User: The target is the antitoxin Xre/MbcA/ParS-like toxin-binding domain-containing protein from Vibrionaceae.

Target sequence: MYAEQLVSLGLVKKGQVINQDTELDIIRHGLSVKHARKVMKDMAMSSGEWVGLIGLSPRSLQRKSDTDLLTPSQSEKTLAIRRVVDLAVDYYGSRPVALDWLKTPQVAFGGKAAVDYLDTNTGIQYVETILNRLMHGMTA

Starting minibinder: MSKEERVEKIRRRAEILLRNVREEVREYLREAPEGGEEDALRQLRAAIGLIKKYLKYALEEVAR

Predicted complex (target, then binder):
């Protein structure tokens, strides 16, 4: 993720040195429920949609306080899904359109929506690959 | 940025989005089983709907 996105989410401080280990360290520590809710809100996902993608139940989420930490696996998936959404925003030039695209069946996905792939790391990487290919056509 | 420059940017993005939708549909039809035309048309209509929504929001922003 870009440094400004990490600052916007409150995961690093303004002016903090950002290197290849920064996101890894955040993931290994675990995202707080507070930070994860901000990521979810920025993606316009319901809590039901989000918990299903990262392997939580709604009941488990309700029991957690804002300071409780997600697992490293759940944290990594949360940030990876956010990265997909950020790429879609870059491609469409509009956050509302990118969020609608996420839930709209697409030819590129064989009639499924991008969101249908986001429950696994393999699916997330597939959607990223497709978006990067589309964006290379814009810059080439 | 002038209003004219902003409109031209919107036009260029819309052209790229439309080109990419055409390419995606062409790839799908090349690989789809026989009789996949209705499914491809439905997906093309949805993809065009997204571009239409982009234009709506983008032009509303320019008008403000």
């Amino acid at each position: 993720m870009y440094a400004e996105q990490l600052v916007s989410l409150g995961l690093v401080k303004k002016g903090q040195v950002i290197n290849q280990d920064t996101e890894l360290d955040i993931i290994r520590h675990g995202l707080s429920v507070k930070h994860a809710r901000k990521v979810m809100k920025d993606m316009a996902m319901s809590s039901g949609e989000w918990v299903g993608l990262i392997g939580l139940s709604p009941r488990s989420l309700q029991r957690k306080s804002d300071t409780d930490l997600l697992t490293p696996s759940q944290s990594e998936k949360t940030l990876a899904i956010r990265r997909v959404v950020d790429l879609a925003v870059d491609y469409y030039g509009s956050r509302p359109v990118a969020l609608d695209w996420l839930k709209t069946p697409q030819v590129a996905f064989g009639g499924k929506a991008a969101v249908d792939y986001l429950d696994t790391n393999t699916g997330i990487q597939y959607v990223e690959t497709i978006l990067n290919r589309l964006m290379h056509g814009m810059t080439a | 940025m002038s209003k004219e420059e902003r409109v031209e940017k919107i036009r260029r993005r819309a052209e790229i989005l439309l080109r990419n939708v055409r390419e995606e549909v062409r790839e799908y039809l090349r690989e789809a089983p026989e009789g996949g035309e209705e499914d491809a048309l439905r997906q093309l209509r949805a993809a065009i709907g997204l571009i239409k929504k982009y234009l709506k929001y983008a032009l509303e922003e320019v008008a403000r």

Reply: All structures and binding effects here are computed, and would take experiments to confirm.

User: Assuming the N20V, Y57D mutant were built, would it beat the starting design at binding the target?

Reply: Probably not; it is predicted to fall far short. Binder Asn20 hydrogen-bonds to target Tyr91 and touches Leu134, while binder Tyr57 rests on target Pro96 and Val97. The mutant has no reliable placement. Valine's side chain cannot hydrogen-bond and aspartate suits a nonpolar patch poorly, so either could be responsible.

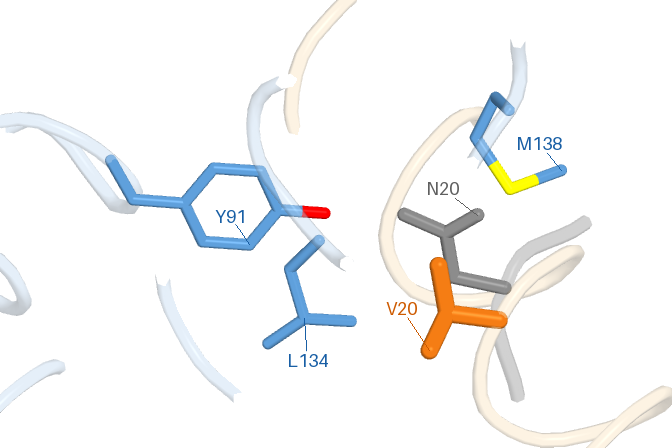
N20V beside target Tyr91, Leu134 and Met138, with the old side chain gray, the new one orange and target residues blue. The close-ups each come from a single predicted structure, whose polar contacts are dashed; only those that persist from model to model count as bonds in the text.

User: Good or bad for binding: E34G with Y54F?

Reply: Very bad, by prediction. The binder's loop residue Glu34 has no lasting target contact, while its Tyr54 lies against target Gly93. The mutant's docking is uncertain, perhaps because glycine loosens the loop or because phenylalanine lacks tyrosine's hydroxyl.

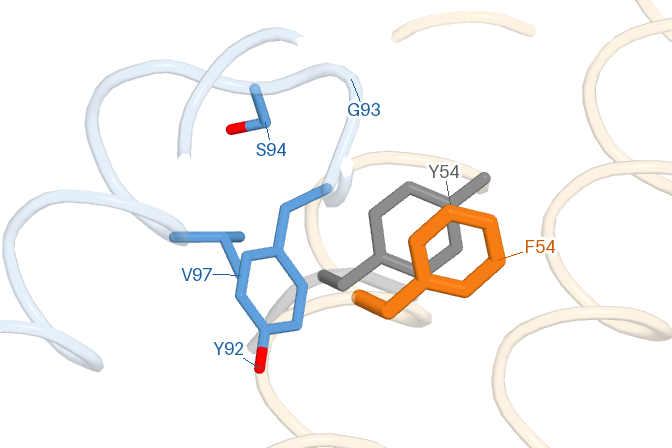
Y54F with target Tyr92, Gly93, Ser94 and Val97.

User: What's the verdict on R13E?

Reply: Unfavourable, with much weaker predicted binding. Arg13, on the binder's first helix, hydrogen-bonds to the backbone of target Asp90 and Tyr91 and leans on Tyr92 and Gly93. Glutamate cannot donate those bonds, which may be why no clear complex emerges.

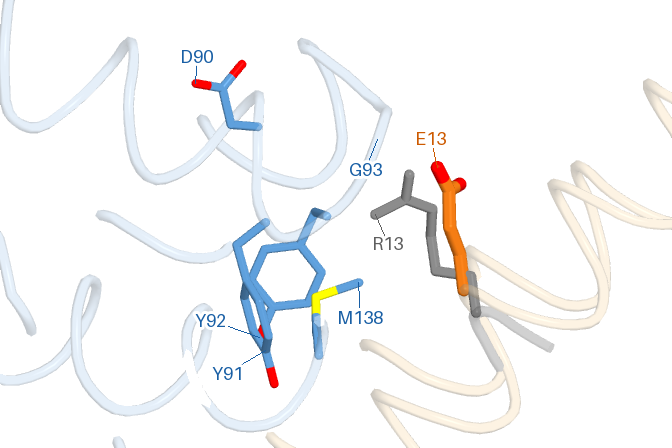
R13E, overlaid on the earlier design's pose, near target Asp90, Tyr91 and Tyr92.

User: Is R13A a help, a hindrance, or neither?

Reply: A large hindrance, as modelled, with no settled arrangement. Alanine removes binder Arg13's reach and hydrogen bonds without adding negative charge, so repulsion alone is unlikely to explain the glutamate result.

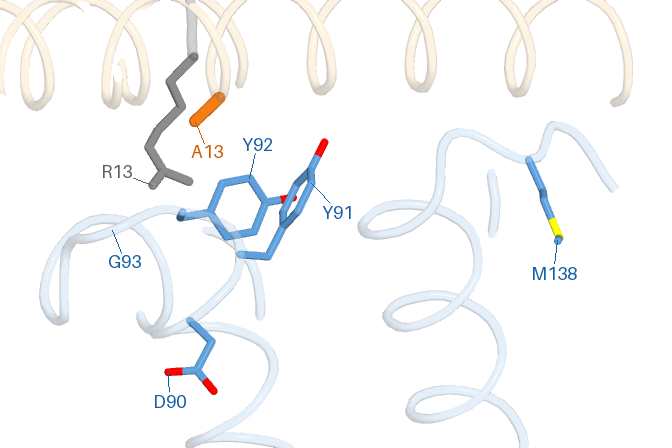
R13A with target Asp90, Tyr91 and Tyr92.

User: Would a mutant carrying I16L and E24R beat the working design?

Reply: Probably not; it is expected to trail badly. On the binder's first helix, Ile16 meets target Met138 and Glu24 meets target Val107. The mutant cannot be placed dependably, and the effect of reshaping one side chain cannot be separated from that of reversing the other's charge.

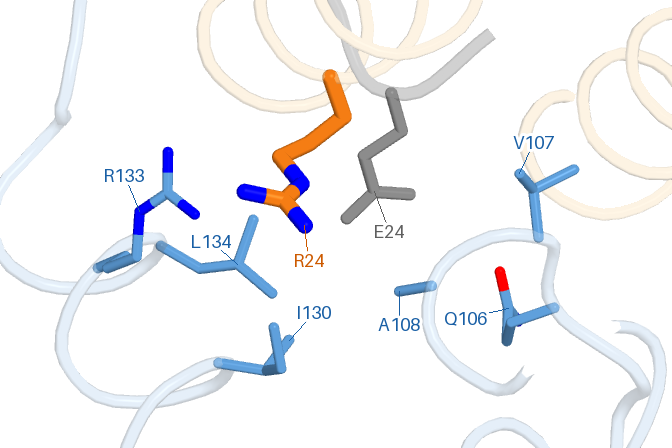
E24R near target Val107, Arg133 and Leu134.

User: Good or bad for binding: Y28D with Q43T?

Reply: Bad, with a large predicted loss. Binder Tyr28 has no regular partner, but Gln43, on the second helix, lies along target Gln106 and Val107 and hydrogen-bonds to the latter's backbone. No convincing fit remains. Threonine may be too short for that bond, though aspartate could also unsettle the first helix.

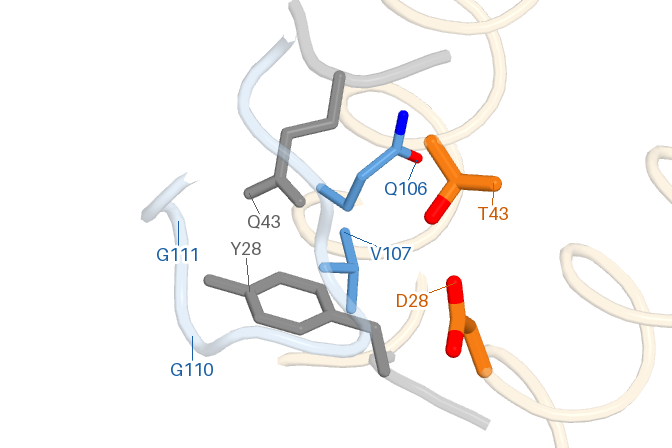
Q43T and Y28D with target Gln106, Val107 and Gly111.

User: What's the verdict on R13S?

Reply: Unfavourable: computed binding is far weaker, and the interface is unresolved. Serine can donate a hydrogen bond, but probably cannot reach the target backbone that binder Arg13 holds. Polarity alone seems insufficient.

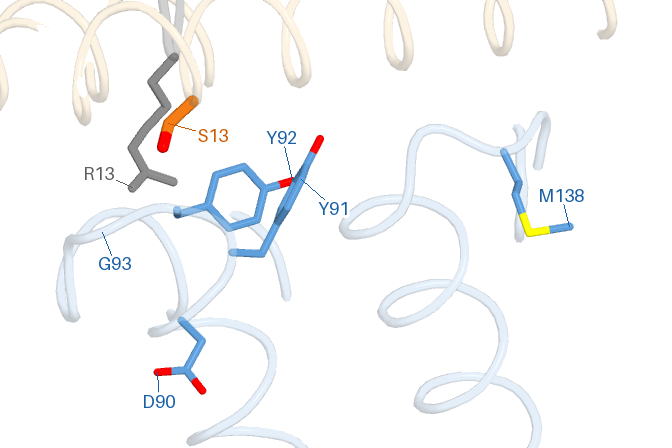
R13S beside target Asp90, Tyr91 and Gly93.

User: Could you give me your verdict on L50K: a help, a hindrance, or neither?

Reply: A severe hindrance, by prediction. Leu50, on the binder's second helix, nestles among target Val97, Asp100, Trp101 and Thr104. Lysine gives no trustworthy complex. Burying its charge probably costs more than any pairing with target Asp100 could repay.

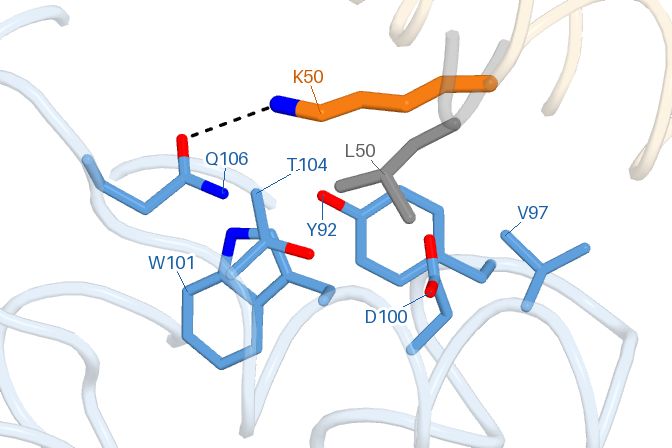
L50K among target Val97, Asp100, Trp101 and Thr104.

User: Assuming the I16W, Y54M mutant were built, would it beat the working design?

Reply: Probably not; it is predicted to be much worse, with no definite binding position. Tryptophan may crowd target Met138 where binder Ile16 fits, and methionine gives up the flat ring of binder Tyr54 beside target Gly93. Either could matter.

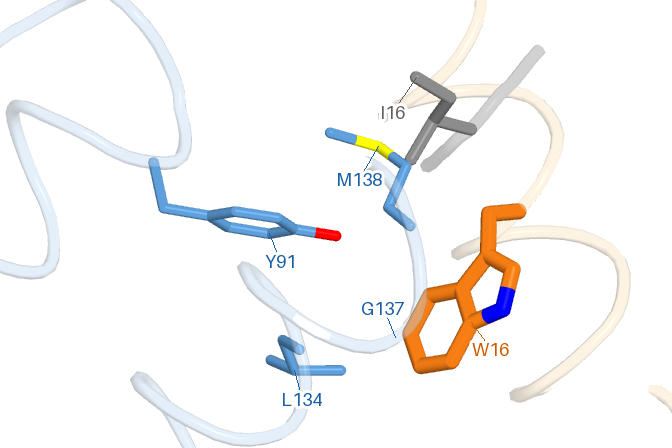
I16W near target Tyr91, Gly137 and Met138.

User: Good or bad for binding: R13Y with Y54E?

Reply: Very bad, as modelled, with no reliable contacts. Tyrosine offers bulk but lacks the branched, positive tip that binder Arg13 presents to the target backbone, while glutamate puts a charge beside target Gly93. The loss fits the other Arg13 replacements, though both changes may contribute.

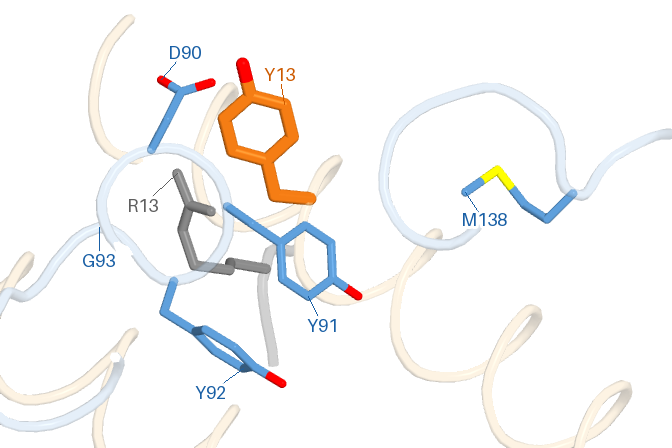
R13Y with target Asp90, Tyr91 and Gly93.

User: What's the verdict on D39E with Y57I?

Reply: Favourable: predicted binding improves, and this becomes the working design. On the binder's second helix, Asp39 has no lasting contact, whereas the longer Glu39 just grazes target Gly111. Binder Ile57 keeps tyrosine's contact with target Pro96 but drops Val97. Glutamate generally suits helices better than aspartate, and compact, nonpolar isoleucine may suit the proline ring, but neither can be credited alone.

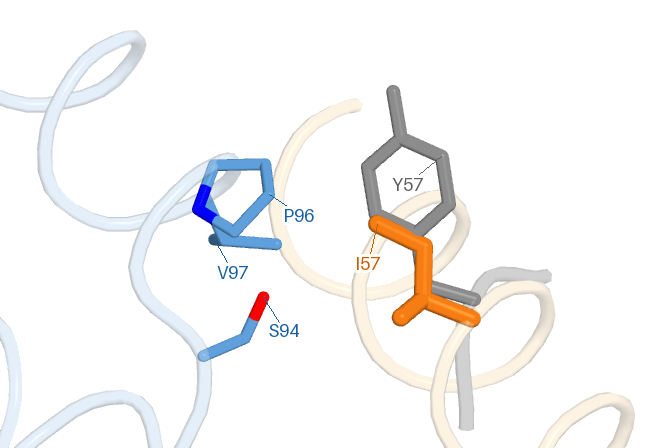
Y57I beside target Ser94, Pro96 and Val97.

User: Is N20V with E24K a help, a hindrance, or neither?

Reply: A large predicted hindrance. In the working design, binder Asn20 hydrogen-bonds to target Tyr91 and the backbone of Leu134, and binder Glu24 touches target Val107. The mutant's placement is unclear. Valine forfeits those bonds, but the charge reversal is also a suspect.

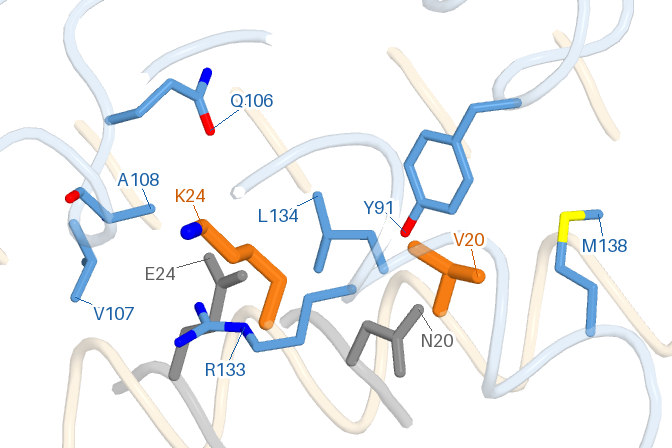
N20V and E24K, overlaid on the earlier design's pose, near target Tyr91, Val107 and Leu134.

User: If E24K were built with L55A, would it beat the working design?

Reply: Probably not; expected binding drops sharply, with no well-defined complex. Binder Glu24 sits against target Val107, while binder Leu55 has no consistent target contact and may support the fold. A positive charge at position 24 again accompanies a loss, though never as the only change.

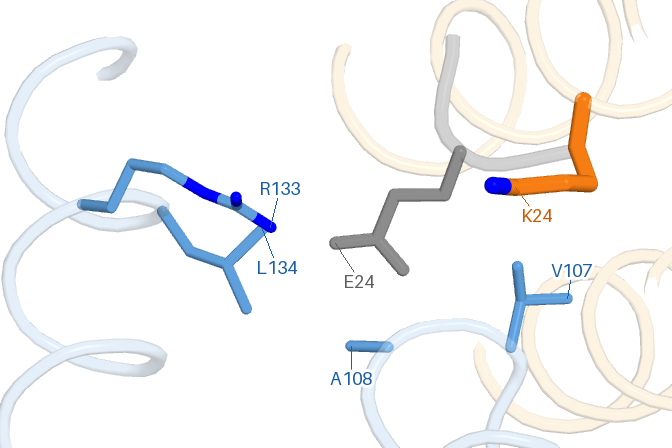
E24K, overlaid on the earlier design's pose, with target Val107 and Arg133.

User: Good or bad for binding: G49R?

Reply: Bad, by a wide predicted margin. Binder Gly49 makes no persistent target contact, and the mutant cannot be positioned reliably, so contacts do not explain this. A bulky neighbour might keep binder Leu50 from seating.

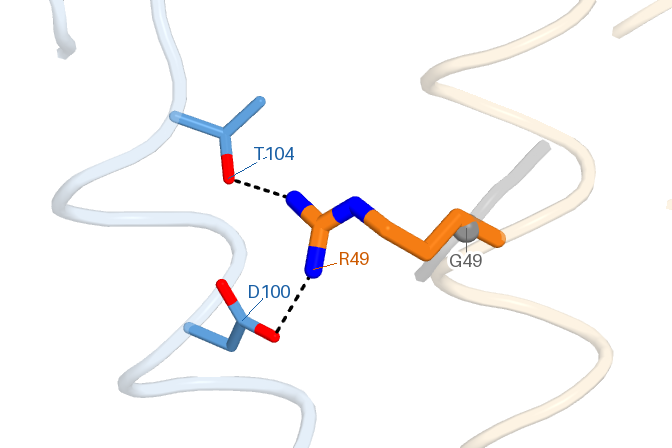
G49R near target Asp100 and Thr104.

User: What's the verdict on E39K?

Reply: Unfavourable, with far weaker computed binding and no clear docking. Binder Glu39 only brushes target Gly111, which hardly accounts for that. Since aspartate and glutamate both support a modelled complex, charge may matter here.

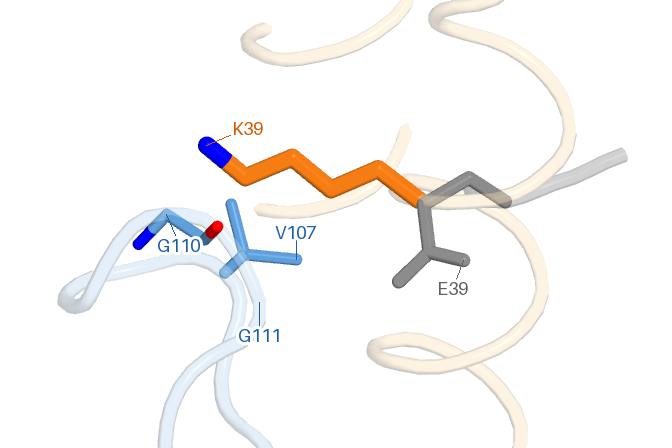
E39K, overlaid on the earlier design's pose, near target Val107, Gly110 and Gly111.

User: Would you call I57M a help, a hindrance, or neither?

Reply: A major hindrance, by prediction. Binder Ile57 rests on target Pro96, whereas methionine leaves the interface undefined. Both isoleucine and tyrosine are accommodated, so their stiffer shapes may serve better than a flexible chain.

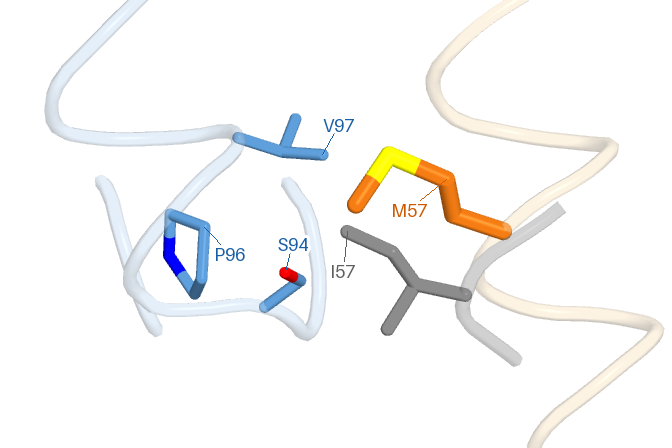
I57M with target Ser94, Pro96 and Val97.

User: Assuming the V21A mutant were built, would it beat the working design?

Reply: Most likely, yes; the predicted gain is large, and the replacement is kept. Neither valine nor alanine at binder position 21 steadily touches the target. Elsewhere, binder Glu39 now meets target Val107 and binder Gln43 gains a hydrogen bond to target Gln106, while binder Asn20 loses contact with target Leu134. The effect seems indirect: small, helix-friendly alanine may let the helices settle differently.

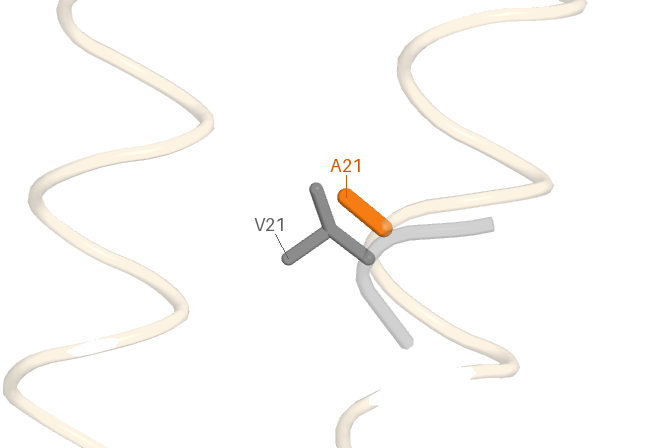
V21A, with no target residue close enough to be drawn.

User: Which design ranks highest, and what does this target want?

Reply: The best carries V21A, D39E and Y57I, and is predicted to bind far better than the start: MSKEERVEKIRRRAEILLRNAREEVREYLREAPEGGEEEALRQLRAAIGLIKKYLKIALEEVAR

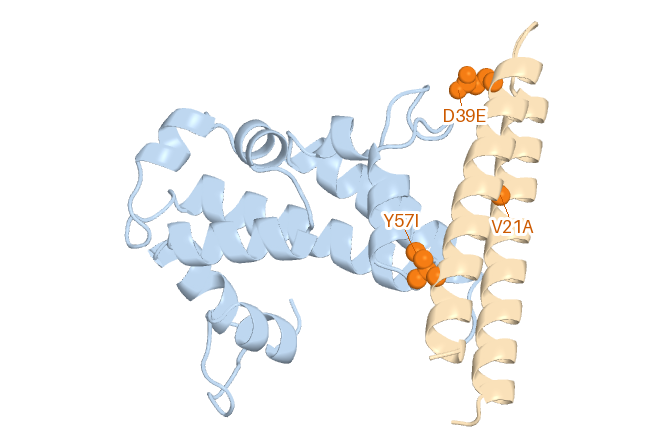
The final complex, with the target pale blue, the binder pale orange and side chains that differ from the start as orange spheres.

On the binder's first helix, the predictions favour Arg13, whose long side chain donates hydrogen bonds to the backbone of target Asp90 and Tyr91. Binder Asn20 bonds to target Tyr91, and binder Arg19 to the backbone of target Gly137. The binder's nonpolar Ile16 covers target Met138, and its Leu17 covers target Tyr91 and Tyr92. At binder position 21, alanine is preferred to valine.

On the second helix, they favour nonpolar Leu50 against target Tyr92, Val97 and Trp101, and a long, polar Gln43 bonding to target Gln106 and the Val107 backbone. Binder Glu24, Tyr28 and Glu39 gather around that same valine. Binder Lys53 forms a salt bridge with target Asp100, while binder Tyr54 and Ile57 rest on target Gly93 and Pro96 respectively. Binder Leu17, Arg19 and Lys53 are never varied, so their roles rest on modelled contacts alone.

The predictions argue most directly against replacing binder Arg13, putting lysine at 39 or 50, arginine at 49, or methionine at 57. The losses involving binder positions 16, 20, 24, 43 and 54 come from paired replacements, so they call for caution without singling out a cause.